A phenylalanine sat near the middle of the site, flanked by leucines in a largely helical surface with lysines and acidic residues around its edges. It belonged to a bacterial CopG family transcriptional regulator, the target of a 94-residue minibinder. Nothing here was measured in a lab: the structures were predicted, and each effect was judged by how a model rated the interface.

Target sequence: MITEVTSKLNPSANHIPEENSKQLIAKARVLNFRLTEVYKEILEAEASRTRQSKTTILKAALAAFDSLDENRKNHWLLESAKLG

Starting binder: SLSLGGSGAEEEEKKEQKRTSSAFWTEGIQIIYNALDEVEENGGKYMDKIQDKAMKKIDNLFERSAKSPALRKVLAMPYKMLKKMTKLAFALLN

Computed backbone of the complex, before any changes:
């Protein structure tokens, strides 16, 4: 079982092993991989729906993003972090 | 004439910053767009090499565009975002 002992209570006798640190890093990487997979699924769905290549969809998305003024660009960058 | 341009000089500086930031975004997005074209033209081959080249082009664009400390501050966020967008686009194609 993963040890969930909080590090802020870390007196010498209750030292958190390096293994927990590696598990936390691995868990963060799994969460990041899942977020990328959500974007991949969206990209694949749009490519399938439009019968266009993934690259074409990405190029179209870049063109659309470029057409926005900077305030709108910043808005969507903040919204994309929520999806992340 | 100098004091008369004080408010106008600040307004002209803001317009130049907006023009520079807008051009930086367009040129940066074009770099990513062209990199994606290159991946497709090569049948998906050489993706790491093409990504590295695009990253270097974005770096060079930033250094050419950030001519003053003020511009460097204004362009820092778009620069960081363009590099993240490049990494994300290539990750989505893998």
């Amino acid at each position: 079982m993963i040890t969930e002992v909080t590090s802020k209570l870390n007196p010498s006798a209750n030292h958190i092993p390096e293994e927990n640190s590696k598990q936390l890093i691995a868990k963060a990487r799994v969460l990041n991989f899942r977020l990328t997979e959500v974007y991949k699924e969206i990209l694949e769905a749009e490519a399938s729906r439009t019968r266009q290549s993934k690259t074409t969809i990405l190029k179209a998305a870049l063109a659309a993003f470029d057409s926005l003024d900077e305030n709108r660009k910043n808005h969507w960058l903040l919204e994309s972090a929520k999806l992340g | 004439s100098l004091s008369l341009g004080g408010s106008g000089a600040e307004e002209e500086e803001k317009k130049e910053q907006k023009r520079t930031s807008s051009a930086f975004w367009t040129e940066g997005i074009q770099i990513i767009y062209n990199a994606l074209d290159e991946v497709e033209e090569n049948g998906g081959k050489y993706m790491d090499k093409i990504q590295d080249k695009a990253m270097k082009k974005i770096d060079n664009l930033f250094e050419r565009s950030a001519k003053s400390p003020a511009l460097r501050k204004v362009l820092a966020m778009p620069y960081k975002m363009l590099k993240k967008m490049t990494k994300l686009a290539f990750a989505l194609l893998n």

The binder's first helix laid Trp25 and Ile29 against that phenylalanine, Phe65, and continued past the target's Leu62 and Lys59. Its third helix reached from the target's Leu77 to Tyr39 and Leu58. Each variant was built on and compared with the template, the best design so far, beginning with this one.

The first variant, with methionine in place of Ile32 and valine in place of Ala91, left predicted affinity about the same. Methionine rested on the target's Leu62 as isoleucine had, while valine, like alanine, only grazed the target's Thr36 and Lys40. The template stayed as it was.

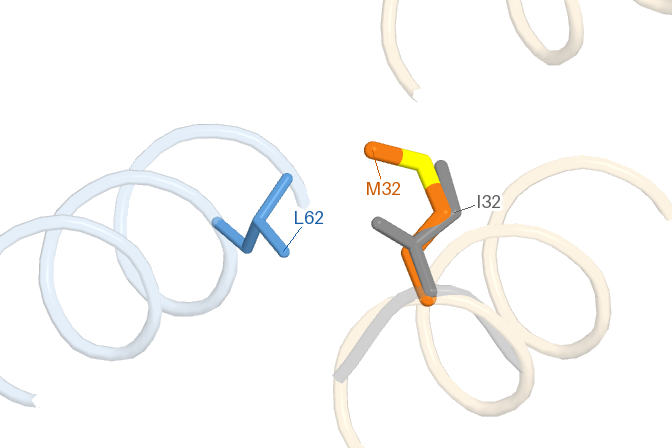
Methionine in place of Ile32 beside target Leu62, with the old side chain gray, the new one orange and target residues blue. Each close-up shows one of several predicted models, with close polar atoms joined by dashes; the text goes by what most predictions agree on, which may be fewer bonds.

With isoleucine in place of Thr26 and arginine in place of Glu40, the binder was predicted to bind far worse and could not be placed with confidence. Thr26 had hydrogen-bonded to the target's Asp66, and Glu40 to its Ser53. Isoleucine has no hydroxyl to offer, and arginine would bring positive charge near the target's Lys59, so either could have been responsible.

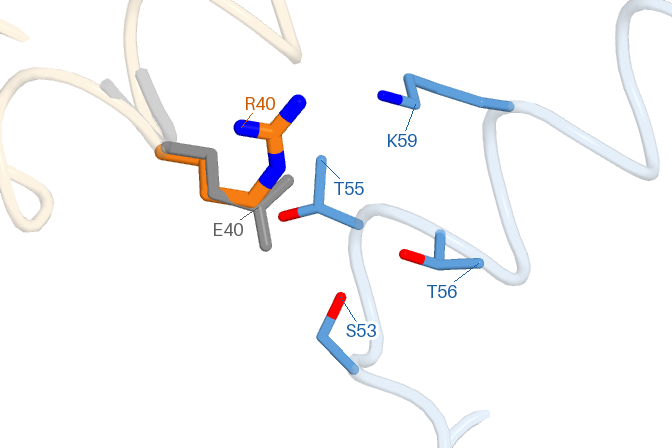
Arginine in place of Glu40, laid onto the earlier design's pose, with target Ser53, Thr55, Thr56 and Lys59.

Phenylalanine in place of Trp25, together with leucine in place of Ile29, lowered predicted affinity. The indole had spanned the target's Phe65, Glu70, Lys73 and Leu77; the smaller ring reached only Phe65 and Asp66. Leucine kept Asp66 but let go of Leu62 and Phe65, and the hydrogen bonds from the binder's Ser21 and Thr26 vanished, suggesting that the helix was less well seated.

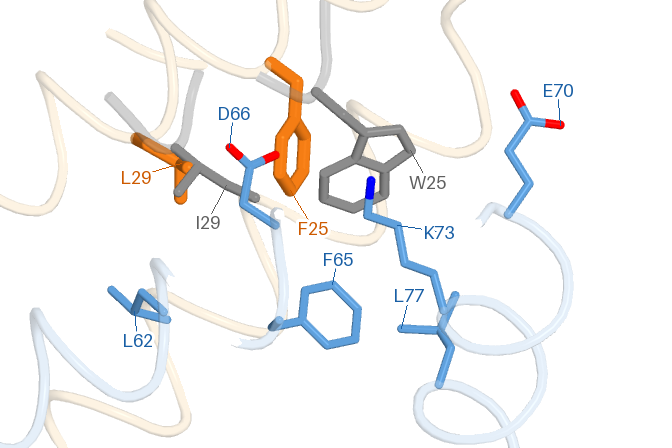
Phenylalanine in place of Trp25 and leucine in place of Ile29, with target Leu62, Phe65, Asp66, Glu70, Lys73 and Leu77.

A variant carrying aspartate in place of Ser21 and glutamine in place of Glu40 was predicted to bind worse. Serine's hydrogen bond to the target's Glu70 gave way to a close meeting of negative charges. Glutamine kept the bond to the target's Ser53 and added bonds to Thr56 and Lys59, which made repulsion at position 21 the likelier cost, though the replacements were not separated.

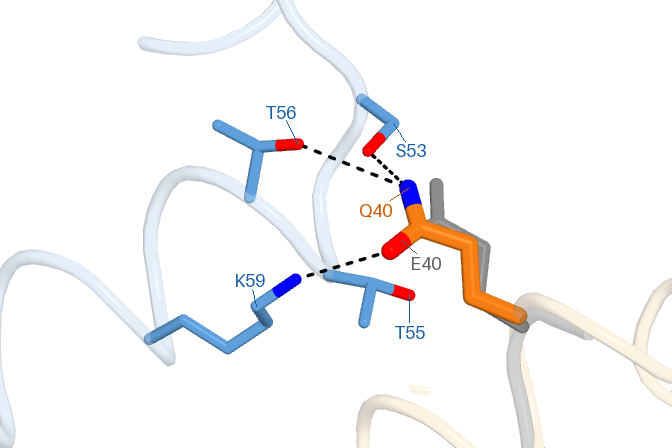
Glutamine in place of Glu40, with target Ser53, Thr55, Thr56 and Lys59.

Arginine in place of Trp25 and valine in place of Met85 gave a far lower predicted affinity, with no reliable binding mode. Both original residues had leaned on the target's Phe65. A charged chain and a short branched one probably made poor cover for that aromatic ring.

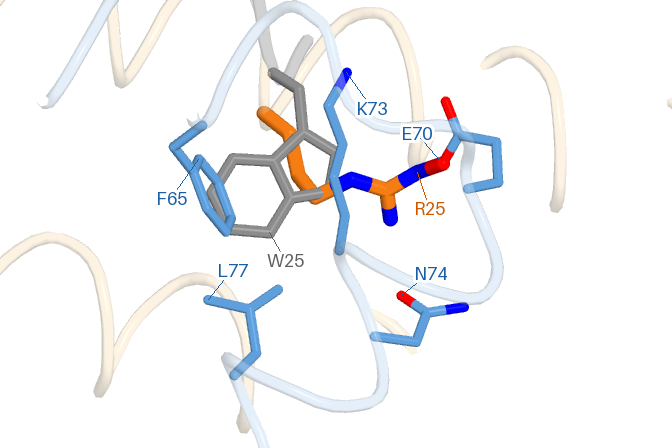
Arginine in place of Trp25, with target Phe65, Glu70, Lys73, Asn74 and Leu77.

Next came leucine in place of Trp25 and asparagine in place of Thr26, a pair predicted to bind worse. Of tryptophan's partners on the target, leucine retained only Lys73. Asparagine bonded to that lysine instead of Asp66, and the binder's Ser21 lost its hold on Glu70. Even a hydrophobic substitute apparently lacked the indole's breadth.

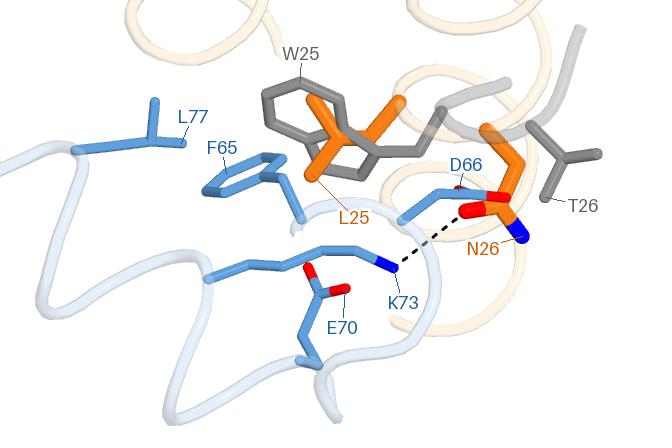
Leucine in place of Trp25 and asparagine in place of Thr26, with target Phe65, Asp66, Glu70, Lys73 and Leu77.

Predicted affinity fell with threonine in place of Ile32 and phenylalanine in place of Leu92. Threonine still touched the target's Leu62, though with a smaller, more polar side chain. Leu92 had nestled against the target's Thr36, Tyr39 and Lys40, whereas phenylalanine met Leu58 instead, as if the rigid ring could not use the same niche.

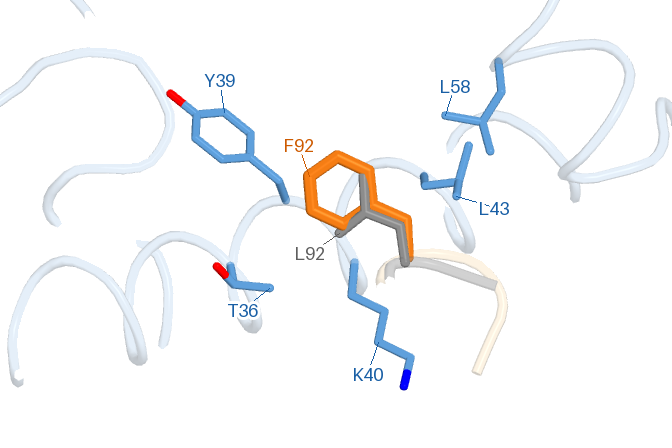
Phenylalanine in place of Leu92, with target Thr36, Tyr39, Lys40, Leu43 and Leu58.

The variant with leucine in place of Ile32 and isoleucine in place of Tyr33 was predicted to bind better. Leucine preserved the contact with the target's Leu62. Tyrosine had lain only against the target's Lys59, but isoleucine reached both Lys59 and Leu62, plausibly tightening the nonpolar packing there. The gain belonged to the pair, and both replacements entered the template.

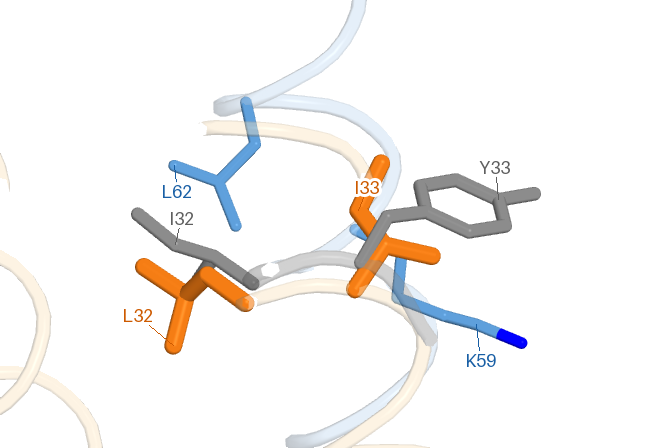
Isoleucine in place of Tyr33 and leucine in place of Ile32, with target Lys59 and Leu62.

On this new template, arginine in place of Lys18 and lysine in place of Leu92 sent predicted affinity far lower, and the model found no convincing arrangement. Lys18 had only brushed the target's Glu70, while Leu92 had sat against its Tyr39 and Lys40. Putting a positive charge into a nonpolar contact beside a target lysine seemed the more damaging change.

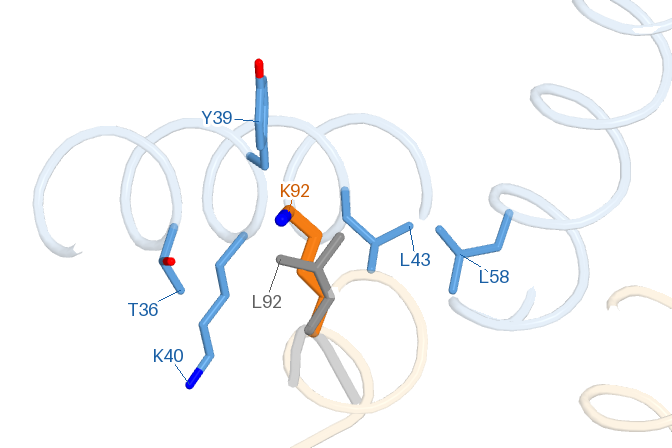
Lysine in place of Leu92, with target Thr36, Tyr39, Lys40, Leu43 and Leu58.

Aspartate in place of Ser22, combined with tyrosine in place of Asp37, was predicted to bind far worse. Where serine had skimmed the target's Glu70, aspartate brought a like charge close. Tyrosine still lay along the target's Lys59 but could not form Asp37's salt bridge. The binder's Glu40 picked up a bridge to that lysine, apparently without making up for these changes.

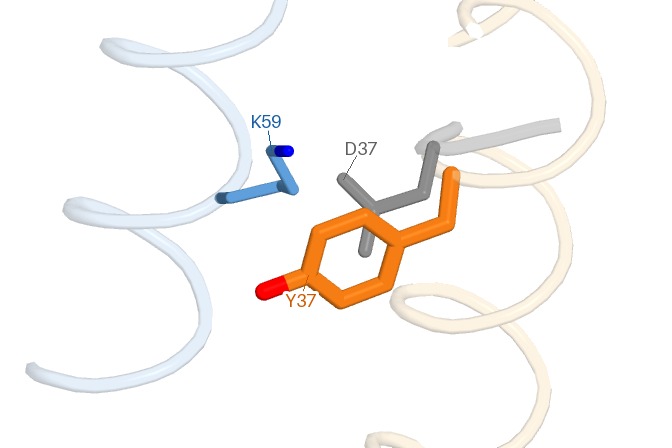
Tyrosine in place of Asp37, beside target Lys59.

Serine in place of Glu40 and leucine in place of Met85 reduced predicted affinity. Serine stayed against the target's Thr55 but lost the hydrogen bond to Ser53, presumably for lack of reach. Leucine touched the target's Leu62 rather than Phe65, so each replacement surrendered an existing contact.

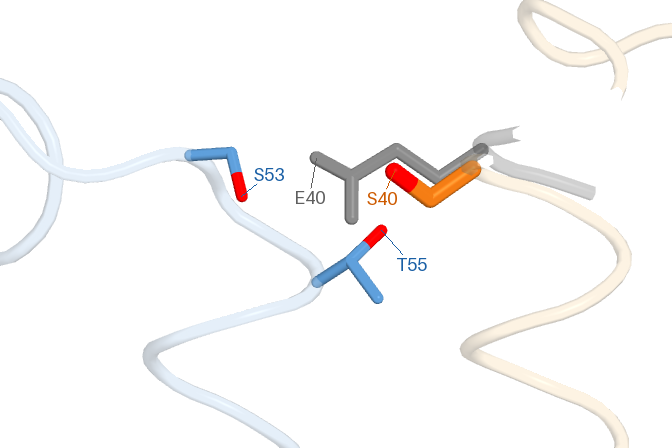
Serine in place of Glu40, with target Ser53 and Thr55.

With glycine in place of Ser22 and isoleucine in place of Leu92, the binder was predicted to bind worse. Glycine gave up a marginal contact with the target's Glu70, while isoleucine kept the target's Tyr39 and Lys40 and added Thr36, Leu43 and Leu58. The contacts did not explain the drop, though glycine may have destabilized the helix.

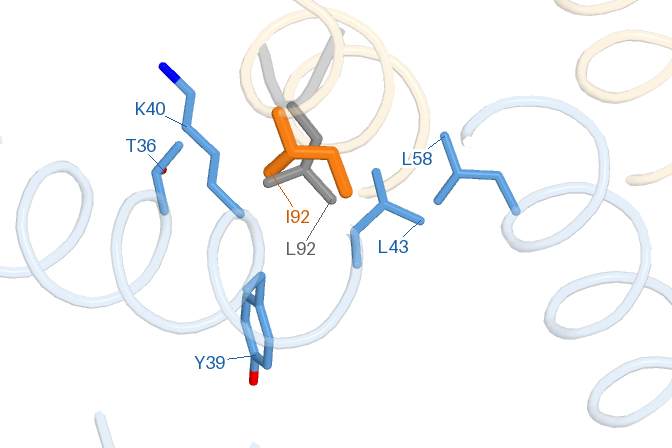
Isoleucine in place of Leu92, with target Thr36, Tyr39, Lys40, Leu43 and Leu58.

Methionine in place of Leu92 and phenylalanine in place of Leu93 produced a large fall in predicted affinity. Methionine extended beyond leucine's contacts to the target's Leu43 and Leu58, and phenylalanine kept Leu58 while trading Lys54 for Thr55. Elsewhere, the binder's Leu88 gained the target's Thr36, but Glu40 lost Ser53 and Met85 lost Phe65. The bulkier end of the helix may have levered the binder out of position.

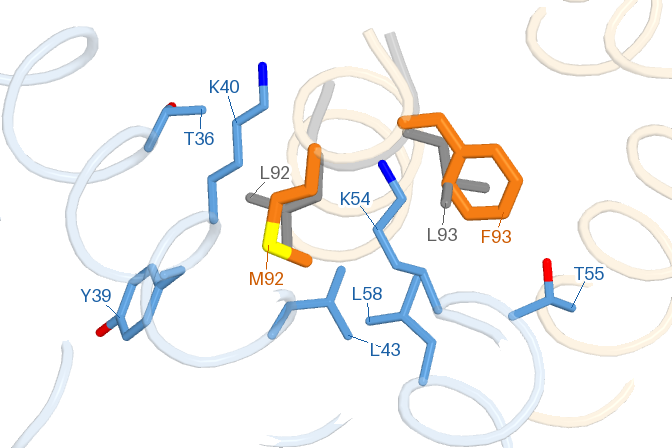
Methionine in place of Leu92 and phenylalanine in place of Leu93, with target Tyr39, Lys40, Leu43, Lys54, Thr55 and Leu58.

Serine in place of Thr26 and tryptophan in place of Met77 raised predicted affinity. Serine shed threonine's packing against the target's Asp66 but kept the hydrogen bond. Methionine had hardly reached the target's Asn74 and Leu77, whereas tryptophan hydrogen-bonded to Asn74 and lay against Leu78. An indole offers both a donor and a broad nonpolar face, which may explain the gain, although it was not tried alone. Both replacements were carried forward.

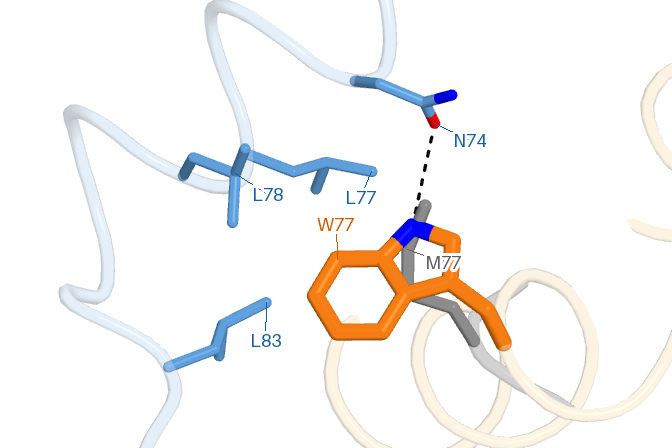
Tryptophan in place of Met77, with target Asn74, Leu77, Leu78 and Leu83.

Against that template, phenylalanine in place of Leu32 and phenylalanine in place of Leu88 were together predicted to bind worse. Position 32 still met the target's Leu62. Position 88, previously without a steady partner, now touched the target's Leu31, Thr36 and Tyr39, and the binder's Leu92 regained Thr36. The added contacts left the decline unexplained.

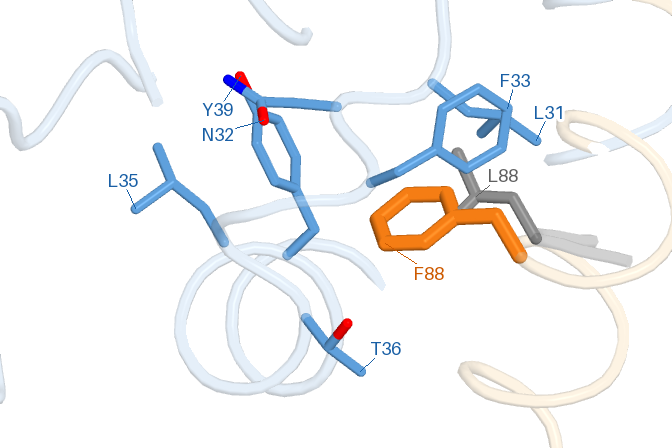
Phenylalanine in place of Leu88, with target Leu31, Phe33, Thr36 and Tyr39.

Arginine in place of Lys18 and alanine in place of Glu27 made no clear difference to predicted affinity, and neither was kept. Arginine glanced off the target's Glu70 as lysine had, and position 27 had no lasting target contact either way. Arginine's being tolerated here suggested that lysine at position 92 had caused the earlier collapse.

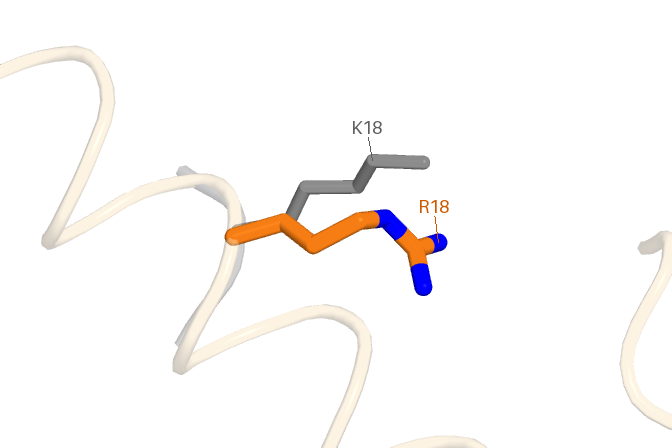
Arginine in place of Lys18, with no target residue close enough to be drawn.

Predicted affinity was lower with glutamate in place of Asp37 and proline in place of Leu93. Glutamate preserved the salt bridge to the target's Lys59, which the binder's Glu40 also joined. Proline kept the target's Leu58 and exchanged packing on Lys54 for a backbone hydrogen bond. However, the binder's Asn94 lost its backbone bond to Lys40, and Trp77 swapped its bond to Asn74 for packing. Proline may have distorted the end of the helix.

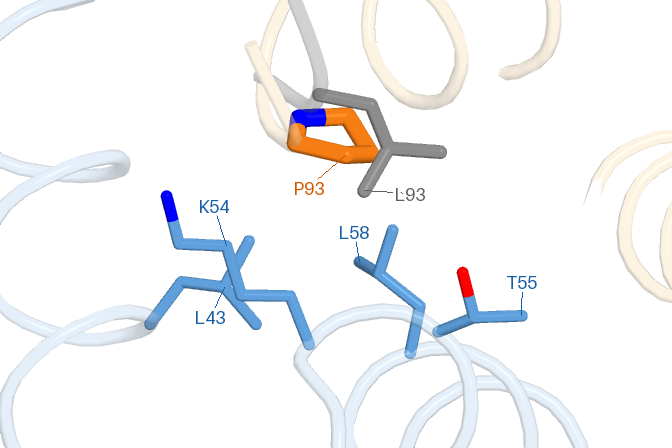
Proline in place of Leu93, with target Leu43, Lys54, Thr55 and Leu58.

A variant with valine in place of Ser22 and glutamate in place of Met81 was predicted to bind about as well as the template, and was not adopted. Valine dropped serine's faint contact with the target's Glu70, and glutamate lay against the target's Leu77 as methionine had. The binder's Trp77 again traded its hydrogen bond for packing on Asn74 and Leu77, so that bond seemed dispensable.

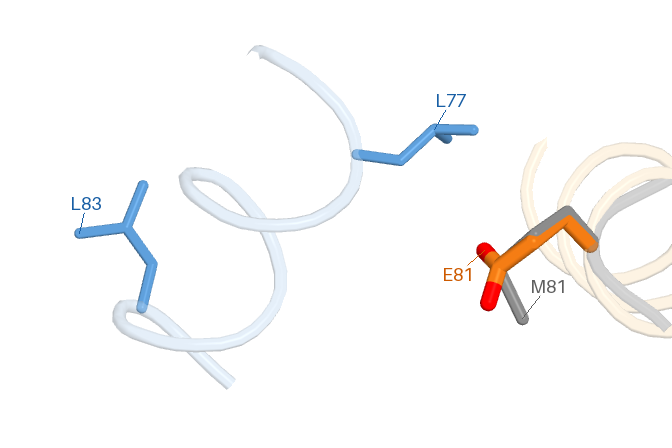
Glutamate in place of Met81, with target Leu77 and Leu83.

The best design overall therefore carried serine in place of Thr26, leucine in place of Ile32, isoleucine in place of Tyr33 and tryptophan in place of Met77. It was predicted to bind far better than the starting design, with a confidently modelled interface.

Final binder: SLSLGGSGAEEEEKKEQKRTSSAFWSEGIQILINALDEVEENGGKYMDKIQDKAMKKIDNLFERSAKSPALRKVLAWPYKMLKKMTKLAFALLN

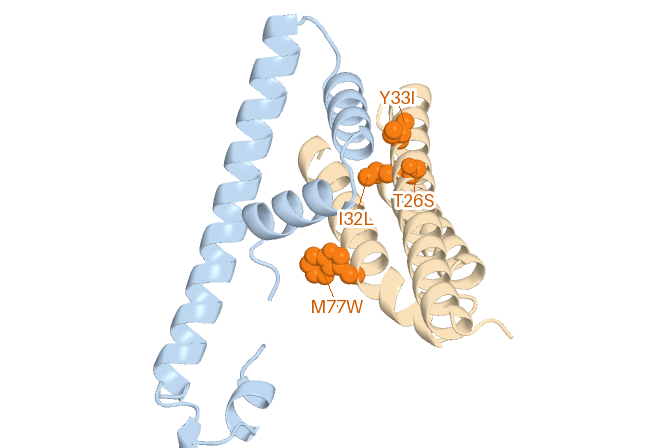
The whole final complex, with the target pale blue, the binder pale orange and side chains that differ from the start as orange spheres.

With the caution that replacements always came in pairs, the predictions favored broad nonpolar cover over the target's Phe65 and Leu62. The binder supplied it through Trp25, Ile29 and Met85, with aliphatic side chains at 32 and 33; every variant that gave up Trp25 had lower predicted affinity. Tryptophan at binder position 77 extended the cover to the target's Leu78. At the other end, leucines at 92 and 93 were preferred against the target's Tyr39, Lys40, Lys54 and Leu58.

Around this core, the predictions favored small hydroxyl side chains at binder positions 21 and 26 for the target's Glu70 and Asp66, an acid at 37 for its Lys59, and a long polar side chain such as glutamate at 40 for its Ser53. They argued against acids at binder positions 21 and 22, positive charge at 25, 40 or 92, and extra bulk or proline at the end of the third helix, even where such changes added contacts.